# Reading an Antibody Interface on a YkoF-Type Domain, One Substitution at a Time

## The target and its site

The target is a thiamin/hydroxymethylpyrimidine-binding YkoF-type domain from Moorellaceae, a small protein built from helices and strands.

Target sequence: MMLACQLSLYPLGTAAYTPVIKEAVAALEQSGVEVEVNAMSTIIRGEEEAIWRAARQLFRVAADRGEAVLIMTVSNRCGCKVATG

The binder is an antibody Fv, a heavy-chain variable domain paired with a light-chain variable domain. Residues are numbered sequentially along each chain as shown, not by an antibody numbering scheme.

Starting binder: VH: QVQLVQSGGGVVQPRRSLRLSCAASGFTFSKSNMHWVRQAPGKGLEWVAVILRVLDSEYYADSVKGRFTVSRDNSKNTLYLQMNSLRAEDTSVYYCARTNYIINTETYKADLSDTWGQGTLVTVSS VL: QPVLTQPPSASGSPGQRVTISCSGSSSNIGGFDVNWYQQLPGTAPKLLIYSDNKRPSGVPDRFSGSKSGTSASLAISGLQSEDEAVYYCAAGHLNLSKFSVFGGGTKLTVL

Predicted structure:
């Protein structure tokens, strides 16, 4: 089942949040999902199991560095009609 | 069609520098993750560096960190590897590679787009 | 030494089935997709299997991949003389100084 997921990650209690976010996003690129990053959000698309693994790895990277909040919006209306290289 | 064409290799003395180039066509270069992978003669594959589409983040293998710099010029669709302070153990065939997950519009499934350049030999010898 | 462990060689007769193992850890195979590459002499690696068990277009279905825990396996059924090559497993890695890790390669000989 193909899913789309909007991710918002909020590292807590650190002024050095940019490296945490940068490393967490790098983990998404290794997780078997299509990644779209814009100024307001990160959207990932892929097969259901890949989406759950990617979200888990994203959060674990942040959690290893401190407390964090991850907000996820998940839909089975993936918007997968268009792929560009 | 997707192509990666490499240039810039050769024979070089230790402690010298060399820059490798990888010219890309057939895809949106600025939206691609680009890698360098090397293979020493008679040995296996070793990942060297990546430049990610997200924030142009660069990551390096410990063996090259501080000596090699990956970069790209989106106006020329070209990936670079600047290799400084070269050592004999850097002797390898160097490959550039594009590896991105994309949604296939015909199958509505995530596919891996994986394309490698032809490789270029770098020999570091006295 | 390679982060992922593969046997250095494997062999089989035409028509037989051969498996190639790839052993890692929770930092790589256990948490990330496994890809397999075929490398013929003098050529760049070619993607054979991605995301543990998926075949790119043009790869015959006699090639299959699987993963269990921190180990992965490539199976080649109906072995042909053209399958003689070096096979590499690859995976993502939790440590970004490793980012993508490879096995040492398995040289497959067709007898």
């Amino acid at each position: 089942m193909m899913l789309a997921c909007q991710l918002s990650l909020y590292p807590l209690g650190t002024a050095a949040y940019t490296p945490v976010i940068k490393e967490a996003v790098a983990a998404l690129e290794q997780s078997g999902v299509e990644v779209e990053v814009n100024a307001m959000s990160t959207i990932i698309r892929g097969e259901e199991e890949a989406i759950w693994r990617a979200a888990r790895q994203l959060f674990r990277v942040a959690a290893d560095r401190g407390e964090a909040v991850l907000i996820m919006t998940v839909s089975n209306r993936c918007g997968c009609k268009v792929a560009t290289g | 069609q997707v192509q990666l064409v490499q240039s810039g290799g050769g024979v070089v003395q230790p402690r010298r520098s060399l820059r490798l180039s990888c010219a890309a066509s057939g895809f949106t270069f600025s939206k691609s993750n680009m890698h360098w992978v090397r293979q020493a003669p008679g040995k296996g594959l070793e990942w060297v560096a990546v430049i990610l589409r997200v924030l142009d983040s660069e990551y390096y293998a410990d063996s090259v960190k501080g000596r090699f710099t990956v970069s790209r010029d989106n106006s020329k669709n070209t990936l670079y590897l600047q290799m400084n302070s070269l050592r004999a153990e850097d002797t390898s065939v160097y490959y550039c590679a594009r590896t991105n997950y994309i949604i296939n519009t015909e199958t509505y499934k995530a596919d891996l787009s994986d394309t490698w350049g032809q490789g270029t030999l770098v020999t570091v010898s006295s | 030494q390679p982060v992922l462990t593969q046997p250095p060689s494997a062999s089989g007769s035409p028509g037989q089935r051969v498996t190639i193992s790839c052993s890692g850890s929770s930092s790589n195979i256990g948490g990330f997709d496994v890809n397999w590459y075929q490398q013929l002499p003098g050529t760049a690696p070619k993607l054979l299997i991605y995301s543990d068990n998926k075949r790119p277009s043009g790869v015959p279905d006699r090639f299959s991949g699987s993963k269990s825990g921190t180990s992965a396996s490539l199976a080649i059924s109906g072995l042909q003389s053209e399958d003689e090559a070096v096979y590499y497993c690859a995976a993502g890695h939790l440590n970004l100084s490793k980012f993508s890790v490879f096995g040492g390669g398995t040289k497959l000989t067709v007898l």

Everything said here about structure and binding is computed by structure-based prediction; none of it is measured.

The site mixes three surfaces. Its helices offer small nonpolar residues (V25, A26, A27, V61) among charged and polar ones (K22, E23, E29, Q30, R53, Q57, R60, D64). Its strands supply M2, E34, V35, V37, R45, G46 and E47, and its loops add S31, G32, V33, C80, K81 and V82.

In the starting model, heavy-chain R53 forms a salt bridge with the target's E29 and its side chain hydrogen-bonds to the backbone of V35. Around it, heavy-chain N33 hydrogen-bonds to E29, while L52, V54, L55 and Y59 lie against the helix and strand surface. The third heavy-chain loop, with Y101, I103, T105 and Y108, covers G32, E34 and the C80–V82 stretch. On the light chain, D33 pairs with the target's R53 and K54 with E47. The backbones of G31 and H93 hydrogen-bond to Q57 and Q30, and F32, L94, L96 and F99 add side-chain contacts.

Each variant below is compared with the baseline, meaning the best predicted design at that point.

## Light-chain G31A

The light-chain G31A variant is predicted to be tolerated, with binding about level with the baseline, which stays as it is. G31 sits in the first light-chain loop, where its backbone hydrogen-bonds to the target's Q57. A31 keeps that bond. Alanine adds only a methyl group, probably too small a change to disturb a contact made by the backbone.

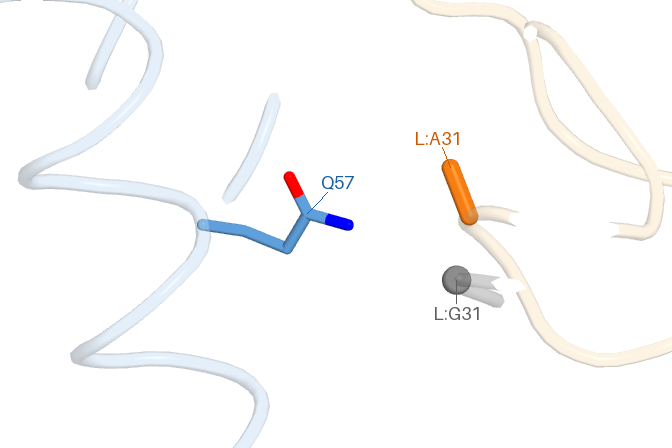
Light-chain G31A near the target's Q57, with the old side chain in gray, the new one in orange and the target's residues in blue. Throughout, dashed lines are the polar contacts of just the one model drawn; the text follows the consensus of the predictions, so the two can differ.

## Heavy-chain R98Y / light-chain L94I

This variant joins heavy-chain R98Y to light-chain L94I, and its computed binding goes down; the baseline is kept. R98, in the third heavy-chain loop, has no lasting contact with the target, while L94, in the third light-chain loop, rests against V61. The variant's pose is too uncertain to read new contacts from. The contacts therefore don't explain the result, and the fall cannot be assigned to either substitution.

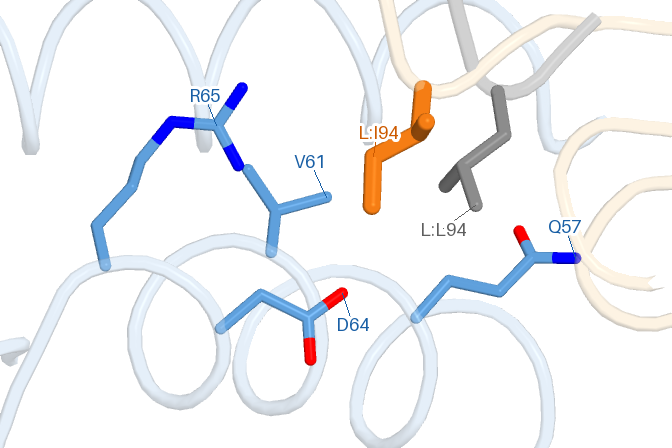
Light-chain L94I, with the target's Q57, V61, D64 and R65.

## Heavy-chain K109L / light-chain F32S

Heavy-chain K109L and light-chain F32S together make a poorer predicted binder, so neither enters the baseline. K109 only brushes the target's M2 and E47, whereas F32 lies across Q30 and Q57. Again the model does not place the variant dependably. One possible cost is the loss of lysine's positive charge near acidic E47, but the pair alone cannot separate that from the loss of the phenylalanine ring.

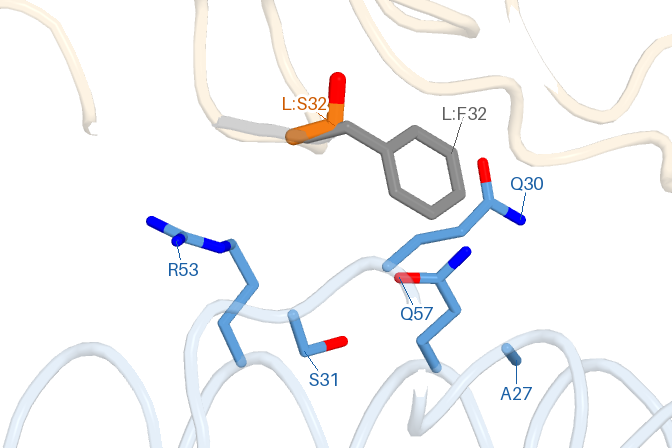
Light-chain F32S, with the target's A27, Q30, S31, R53 and Q57.

## Heavy-chain L55Y

Heavy-chain L55Y is predicted to be advantageous, and it becomes part of the new baseline. Position 55 is in the second heavy-chain loop. L55 touches the target's K22; Y55 keeps that contact and also reaches V25. The likely reason is size: tyrosine's larger, partly nonpolar ring can cover more of this mixed surface than leucine does.

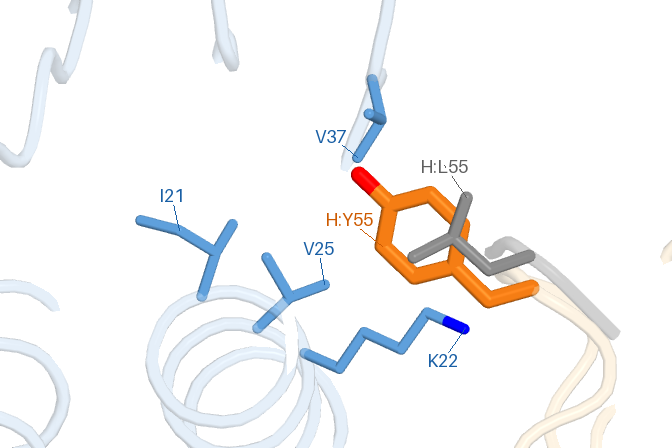
Heavy-chain L55Y, with the target's I21, K22, V25 and V37.

## Light-chain F32S

Made alone on the new baseline, light-chain F32S is predicted to be tolerated: binding comes out about the same, and F32 is retained. The ring's contacts with the target's Q30 and Q57 give way to a faint touch on Q30 and R53. This edge of the site is evidently modelled as undemanding, perhaps because small, polar serine sits comfortably among polar neighbors. The result also shifts suspicion for the earlier pair's predicted loss toward K109L, though that pair was built on a different baseline.

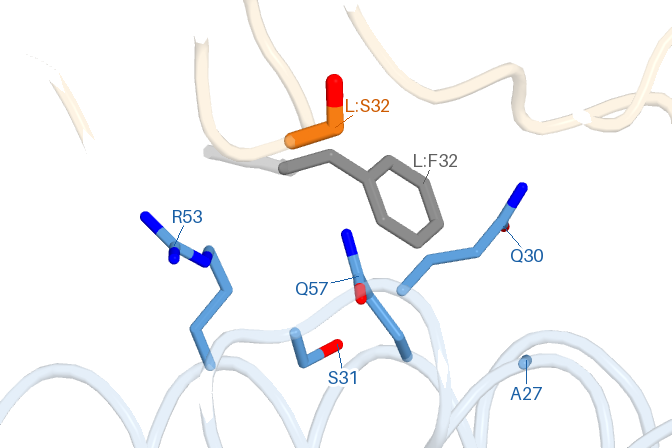
Light-chain F32S on the updated baseline, with the target's A27, Q30, S31, R53 and Q57.

## Heavy-chain Y101K / light-chain H93Y

Heavy-chain Y101K combined with light-chain H93Y leaves predicted affinity about where it was, and the baseline does not change. Y101 lies against the target's G32. K101 stays there and gains a side-chain hydrogen bond to G32's backbone. At light-chain position 93 the hydrogen bond to Q30 comes from the binder's backbone, and it survives the change to tyrosine. With the old contacts largely preserved, a level result is unsurprising.

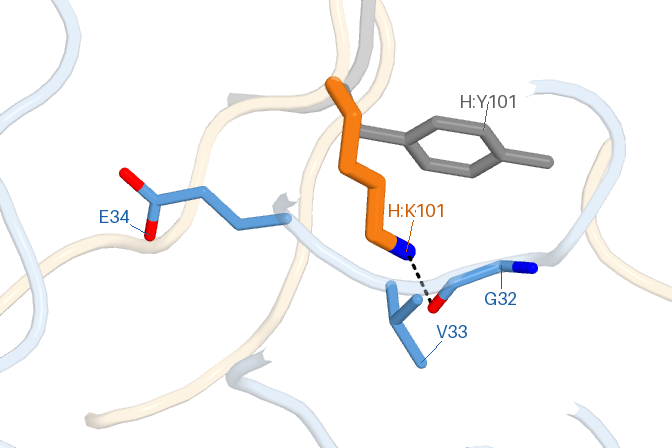
Heavy-chain Y101K, with the target's G32, V33 and E34.

## Heavy-chain R53L / heavy-chain Y101F

The heavy-chain variant R53L/Y101F is predicted to bind more weakly, and the baseline stands. R53 holds the salt bridge to the target's E29 and the hydrogen bond to V35's backbone; Y101 covers G32. No reliable pose is available for the variant. Leucine cannot supply arginine's charge, which probably matters opposite E29, but Y101F changes at the same time and its share is unknown.

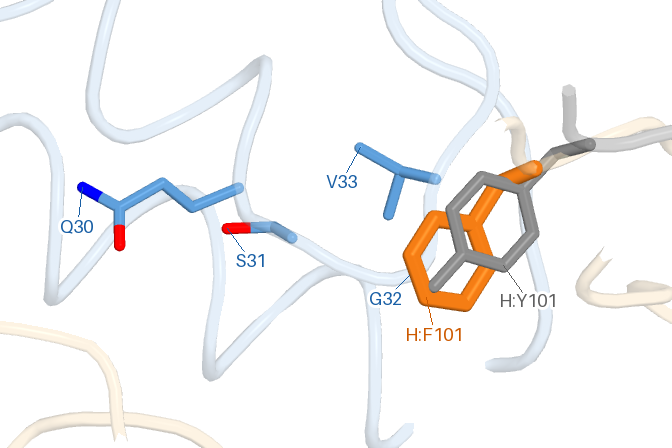
Heavy-chain Y101F, with the target's Q30, S31, G32 and V33.

## Light-chain F99K

Light-chain F99K is predicted to be damaging, so F99 stays in the baseline. F99, in the third light-chain loop, rests its ring against the target's Q30. K99 makes no lasting contact at all. Elsewhere, heavy-chain Y55 loses its touch on V25, while heavy-chain Y108 gains one on C80. The simplest inference is that a flexible, charged chain does not replace the flat nonpolar surface of the ring.

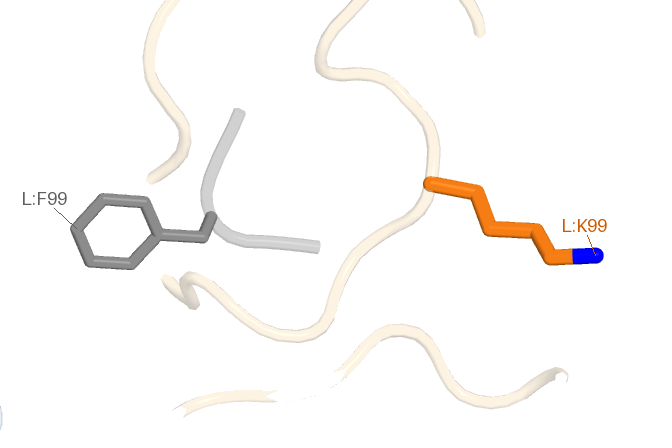
Light-chain F99K, with the old binder laid onto the new pose and no target residue close enough to be drawn.

## Heavy-chain I102G / heavy-chain Y108G

With heavy-chain I102G and Y108G together, computed binding goes up, and both glycines join the baseline. This happens although side chains are removed: I102 had touched the target's A83 and Y108 had touched M2, while G108 now only skims M2 and G102 reaches nothing steadily. Heavy-chain N33 and R53 gain contact with E29, and Y55 gains V37, but light-chain L96 leaves A26. Glycine's flexibility may let the loop settle differently. The contacts alone don't settle the matter, nor do they show which glycine helps.

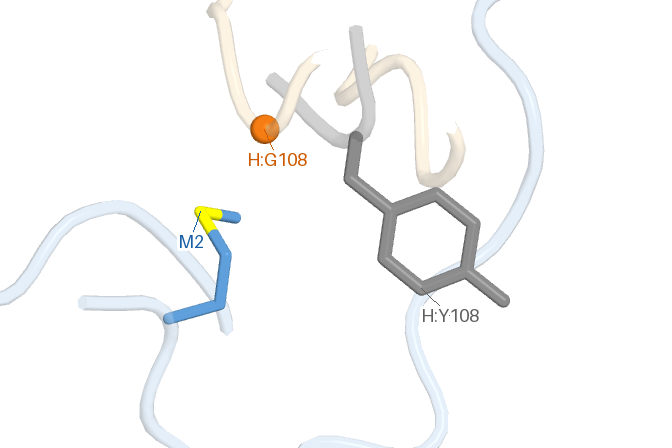
Heavy-chain Y108G, with the target's M2.

## Light-chain F99I

Light-chain F99I is a poorer predicted binder than the baseline, which again keeps F99. I99 still touches the target's Q30, so the direct contact is not simply lost. Nearby, the backbone hydrogen bond from light-chain H93 to Q30 disappears, as do heavy-chain contacts from N33 to E29 and Y55 to V37; V54 gains E29. Together with F99K, this suggests that the aromatic ring itself matters, since isoleucine is nonpolar too but smaller and not flat.

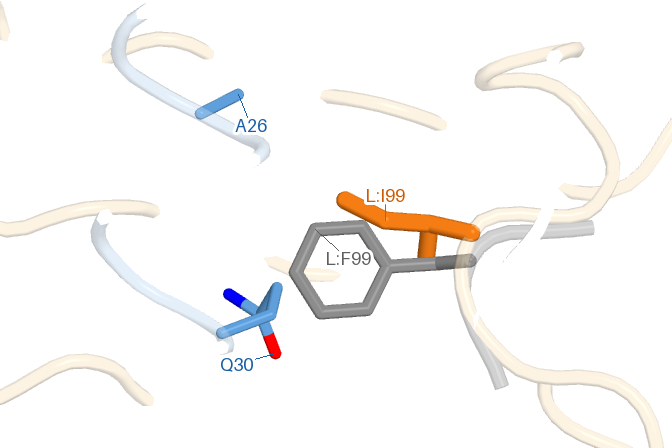
Light-chain F99I, with the target's A26 and Q30.

## Heavy-chain Y55L / heavy-chain D111Y

Heavy-chain Y55L, joined with D111Y, gives no clear change in predicted affinity, and neither substitution is carried forward. L55 keeps only K22 of the three target residues that Y55 touches, losing V25 and V37. Position 111 has no lasting contact before or after. Heavy-chain I103 gains a backbone hydrogen bond to E34 and a contact with R45, which may offset the loss. The result tempers the case for tyrosine at 55, but because D111Y is present it does not overturn it.

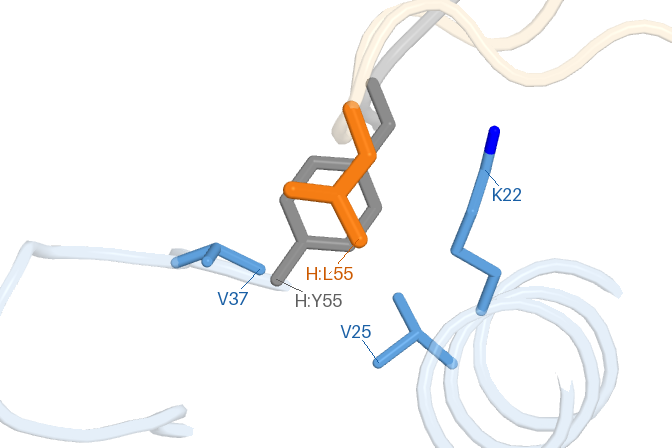
Heavy-chain Y55L, with the target's K22, V25 and V37.

## Heavy-chain T105S

Heavy-chain T105S is predicted to bind more tightly than the baseline and replaces it. T105 lies against the target's K81. S105 instead sits against V82, and the two backbones hydrogen-bond to each other. Heavy-chain I103 also gains a backbone hydrogen bond to E34 and a contact with R45, and Y101 reaches Q30, while N33 and L52 lose contact with E29 and Y55 loses V37. Serine lacks threonine's methyl group, and that smaller size may let the loop come closer to the target's strand-edge loop.

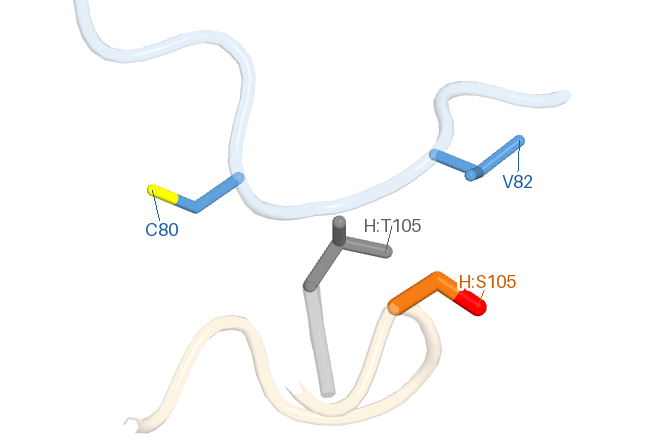
Heavy-chain T105S, with the old binder laid onto the new pose and the target's C80 and V82.

## Light-chain G31Y / light-chain F32M

Light-chain G31Y together with F32M is predicted to be damaging, and the baseline is unchanged. Yet contacts increase locally: Y31 keeps the backbone hydrogen bond to the target's Q57 and adds R56, Q57 and R60, and light-chain D33 gains a hydrogen bond to Q57. M32 holds Q57 but drops Q30. Farther away, heavy-chain I103 loses its backbone hydrogen bond to E34. Tyrosine's bulk may strain a spot where alanine was tolerated, but the pair does not isolate it.

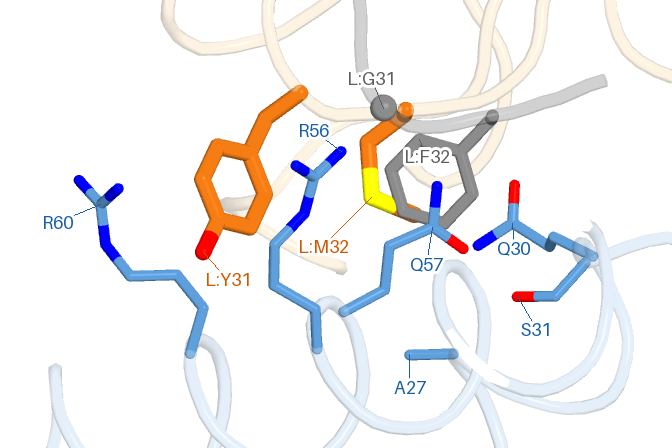
Light-chain G31Y and F32M, with the target's A27, Q30, S31, R56, Q57 and R60.

## Heavy-chain A110V

Heavy-chain A110V is predicted to be tolerated, neither raising nor lowering binding noticeably, and A110 is kept. A110 grazes the target's M2; V110 grazes M2, G32, R45, G46 and E47, all lightly. Heavy-chain Y101 loses its contact with Q30. Two extra methyl groups spread over a mostly polar patch probably offer little to gain.

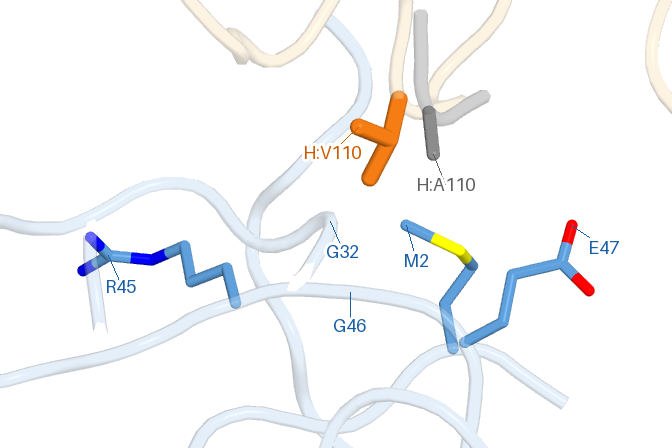
Heavy-chain A110V, with the target's M2, G32, R45, G46 and E47.

## Heavy-chain Y59L

Predicted affinity falls with heavy-chain Y59L, so Y59 remains in the baseline. In the second heavy-chain loop, Y59 lies firmly against the target's A26, and L59 makes only slight contact there. Leucine is nonpolar, so polarity is not an obvious objection; more likely it is too small to cover the helix as the tyrosine ring does.

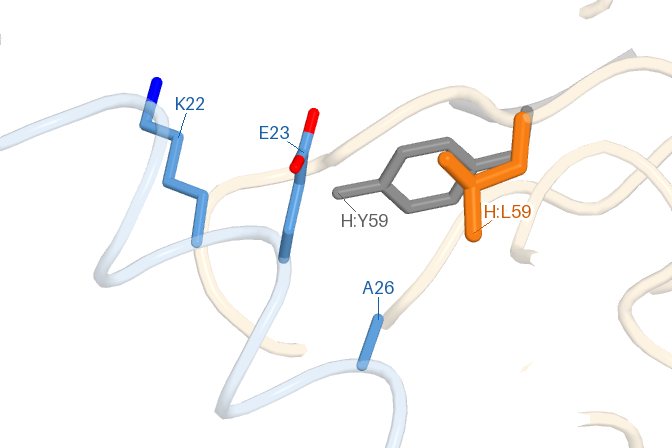
Heavy-chain Y59L, with the target's K22, E23 and A26.

## Heavy-chain R53E / light-chain H93Y

Heavy-chain R53E with light-chain H93Y is a poorer predicted binder, and the baseline holds. The salt bridge to the target's E29 and the hydrogen bond to V35's backbone both vanish, leaving E53 facing E29 with the same negative charge. Y93 keeps its backbone hydrogen bond to Q30, and H93Y was tolerated earlier beside Y101K. Charge repulsion at 53 is therefore the likelier cause, though the pair is not a clean test.

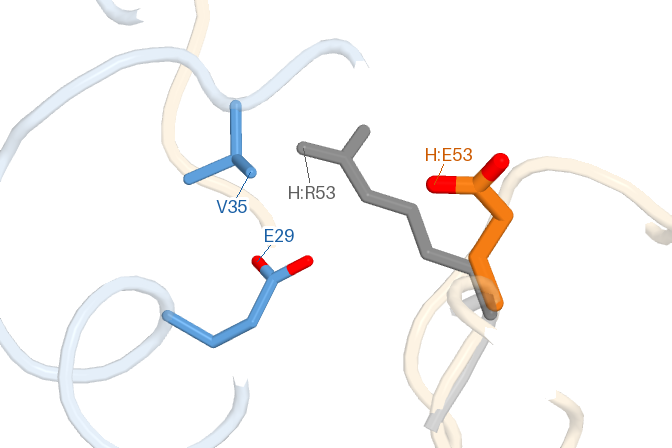
Heavy-chain R53E, with the target's E29 and V35.

## Heavy-chain E106W

Heavy-chain E106W is predicted to be severely damaging, a large drop, and E106 stays. E106 itself only brushes the target's K81, and W106 makes no lasting contact. The bigger change is around it: S105 loses the backbone hydrogen bond with V82, and I103 loses the one to E34. Tryptophan's bulk has probably pushed the loop out of place.

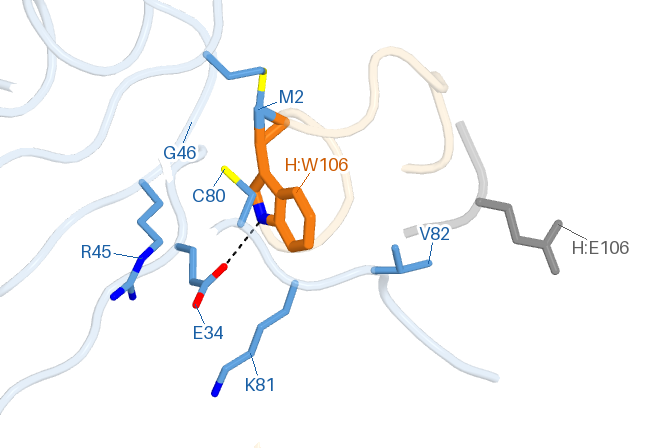
Heavy-chain E106W, with the old binder laid onto the new pose and the target's M2, E34, R45, G46, C80, K81 and V82.

## Heavy-chain Y101W

Heavy-chain Y101W is predicted to bind more weakly, and the baseline keeps Y101. Y101 touches the target's Q30, G32 and V33; W101 retains G32 and V33 but loses Q30. That loss alone is a thin explanation, because A110V lost the same contact without a predicted penalty. The larger double ring may simply fit less well here.

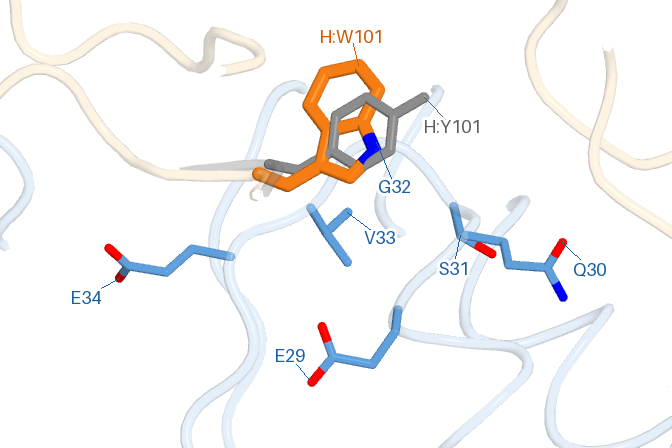
Heavy-chain Y101W, with the target's E29, Q30, S31, G32, V33 and E34.

## The best predicted design

The best design is the baseline set by T105S. It carries four heavy-chain substitutions relative to the start: L55Y, I102G, Y108G and T105S. It is a far better predicted binder than the starting design, and its modelled interface is held with moderate confidence.

Final binder: VH: QVQLVQSGGGVVQPRRSLRLSCAASGFTFSKSNMHWVRQAPGKGLEWVAVILRVYDSEYYADSVKGRFTVSRDNSKNTLYLQMNSLRAEDTSVYYCARTNYGINSETGKADLSDTWGQGTLVTVSS VL: QPVLTQPPSASGSPGQRVTISCSGSSSNIGGFDVNWYQQLPGTAPKLLIYSDNKRPSGVPDRFSGSKSGTSASLAISGLQSEDEAVYYCAAGHLNLSKFSVFGGGTKLTVL

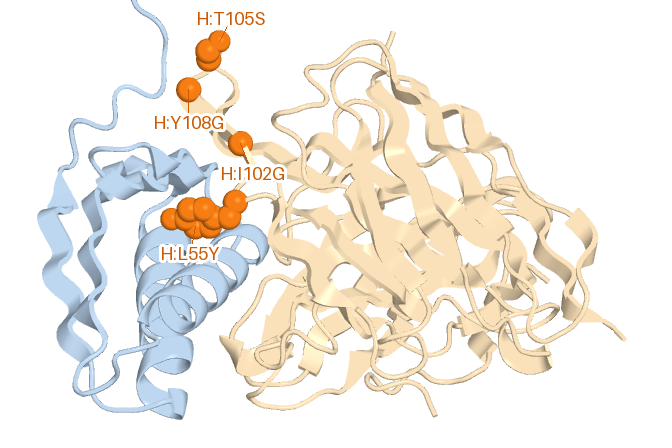
The whole final complex, with the target in pale blue, the binder in pale orange and the side chains that differ from the start as orange spheres.

## What this target wants from a binder

The predictions favor a positive charge at heavy-chain 53, facing the target's E29. Both variants that remove it are predicted to bind more weakly, although each carries a second substitution. Avoid a neutral or acidic side chain there.

They also favor aromatic rings at two places: tyrosine at heavy-chain 59, over A26, and phenylalanine at light-chain 99, over Q30. Leucine fails to hold the first in prediction; lysine and isoleucine fail at the second. Tyrosine at heavy-chain 55, near K22 and V25, is favored more cautiously, since going back to leucine alongside D111Y costs nothing clear.

In the third heavy-chain loop, small residues do well. Serine at 105 accompanies a backbone hydrogen bond with V82, and glycines at 102 and 108 are favored as a pair. Tryptophan at 106 is the change to avoid most. At 101, keep tyrosine: tryptophan is predicted to be worse, lysine is tolerated beside H93Y, and phenylalanine was tried only with R53L.

The light chain's first loop is more forgiving. Alanine at 31 and serine at 32 are tolerated, but tyrosine at 31 with methionine at 32 is not. Heavy-chain K109 looks worth keeping, while the R98Y/L94I pair leaves both of its positions unresolved.

Finally, the modelled contacts of heavy-chain N33, L52 and V54 and light-chain D33 and K54 recur in the final design, but no substitution tests them. Their importance is plausible, not shown. The broader lesson is that counting contacts is not enough: in these predictions, keeping a loop well placed can matter more than adding another touch.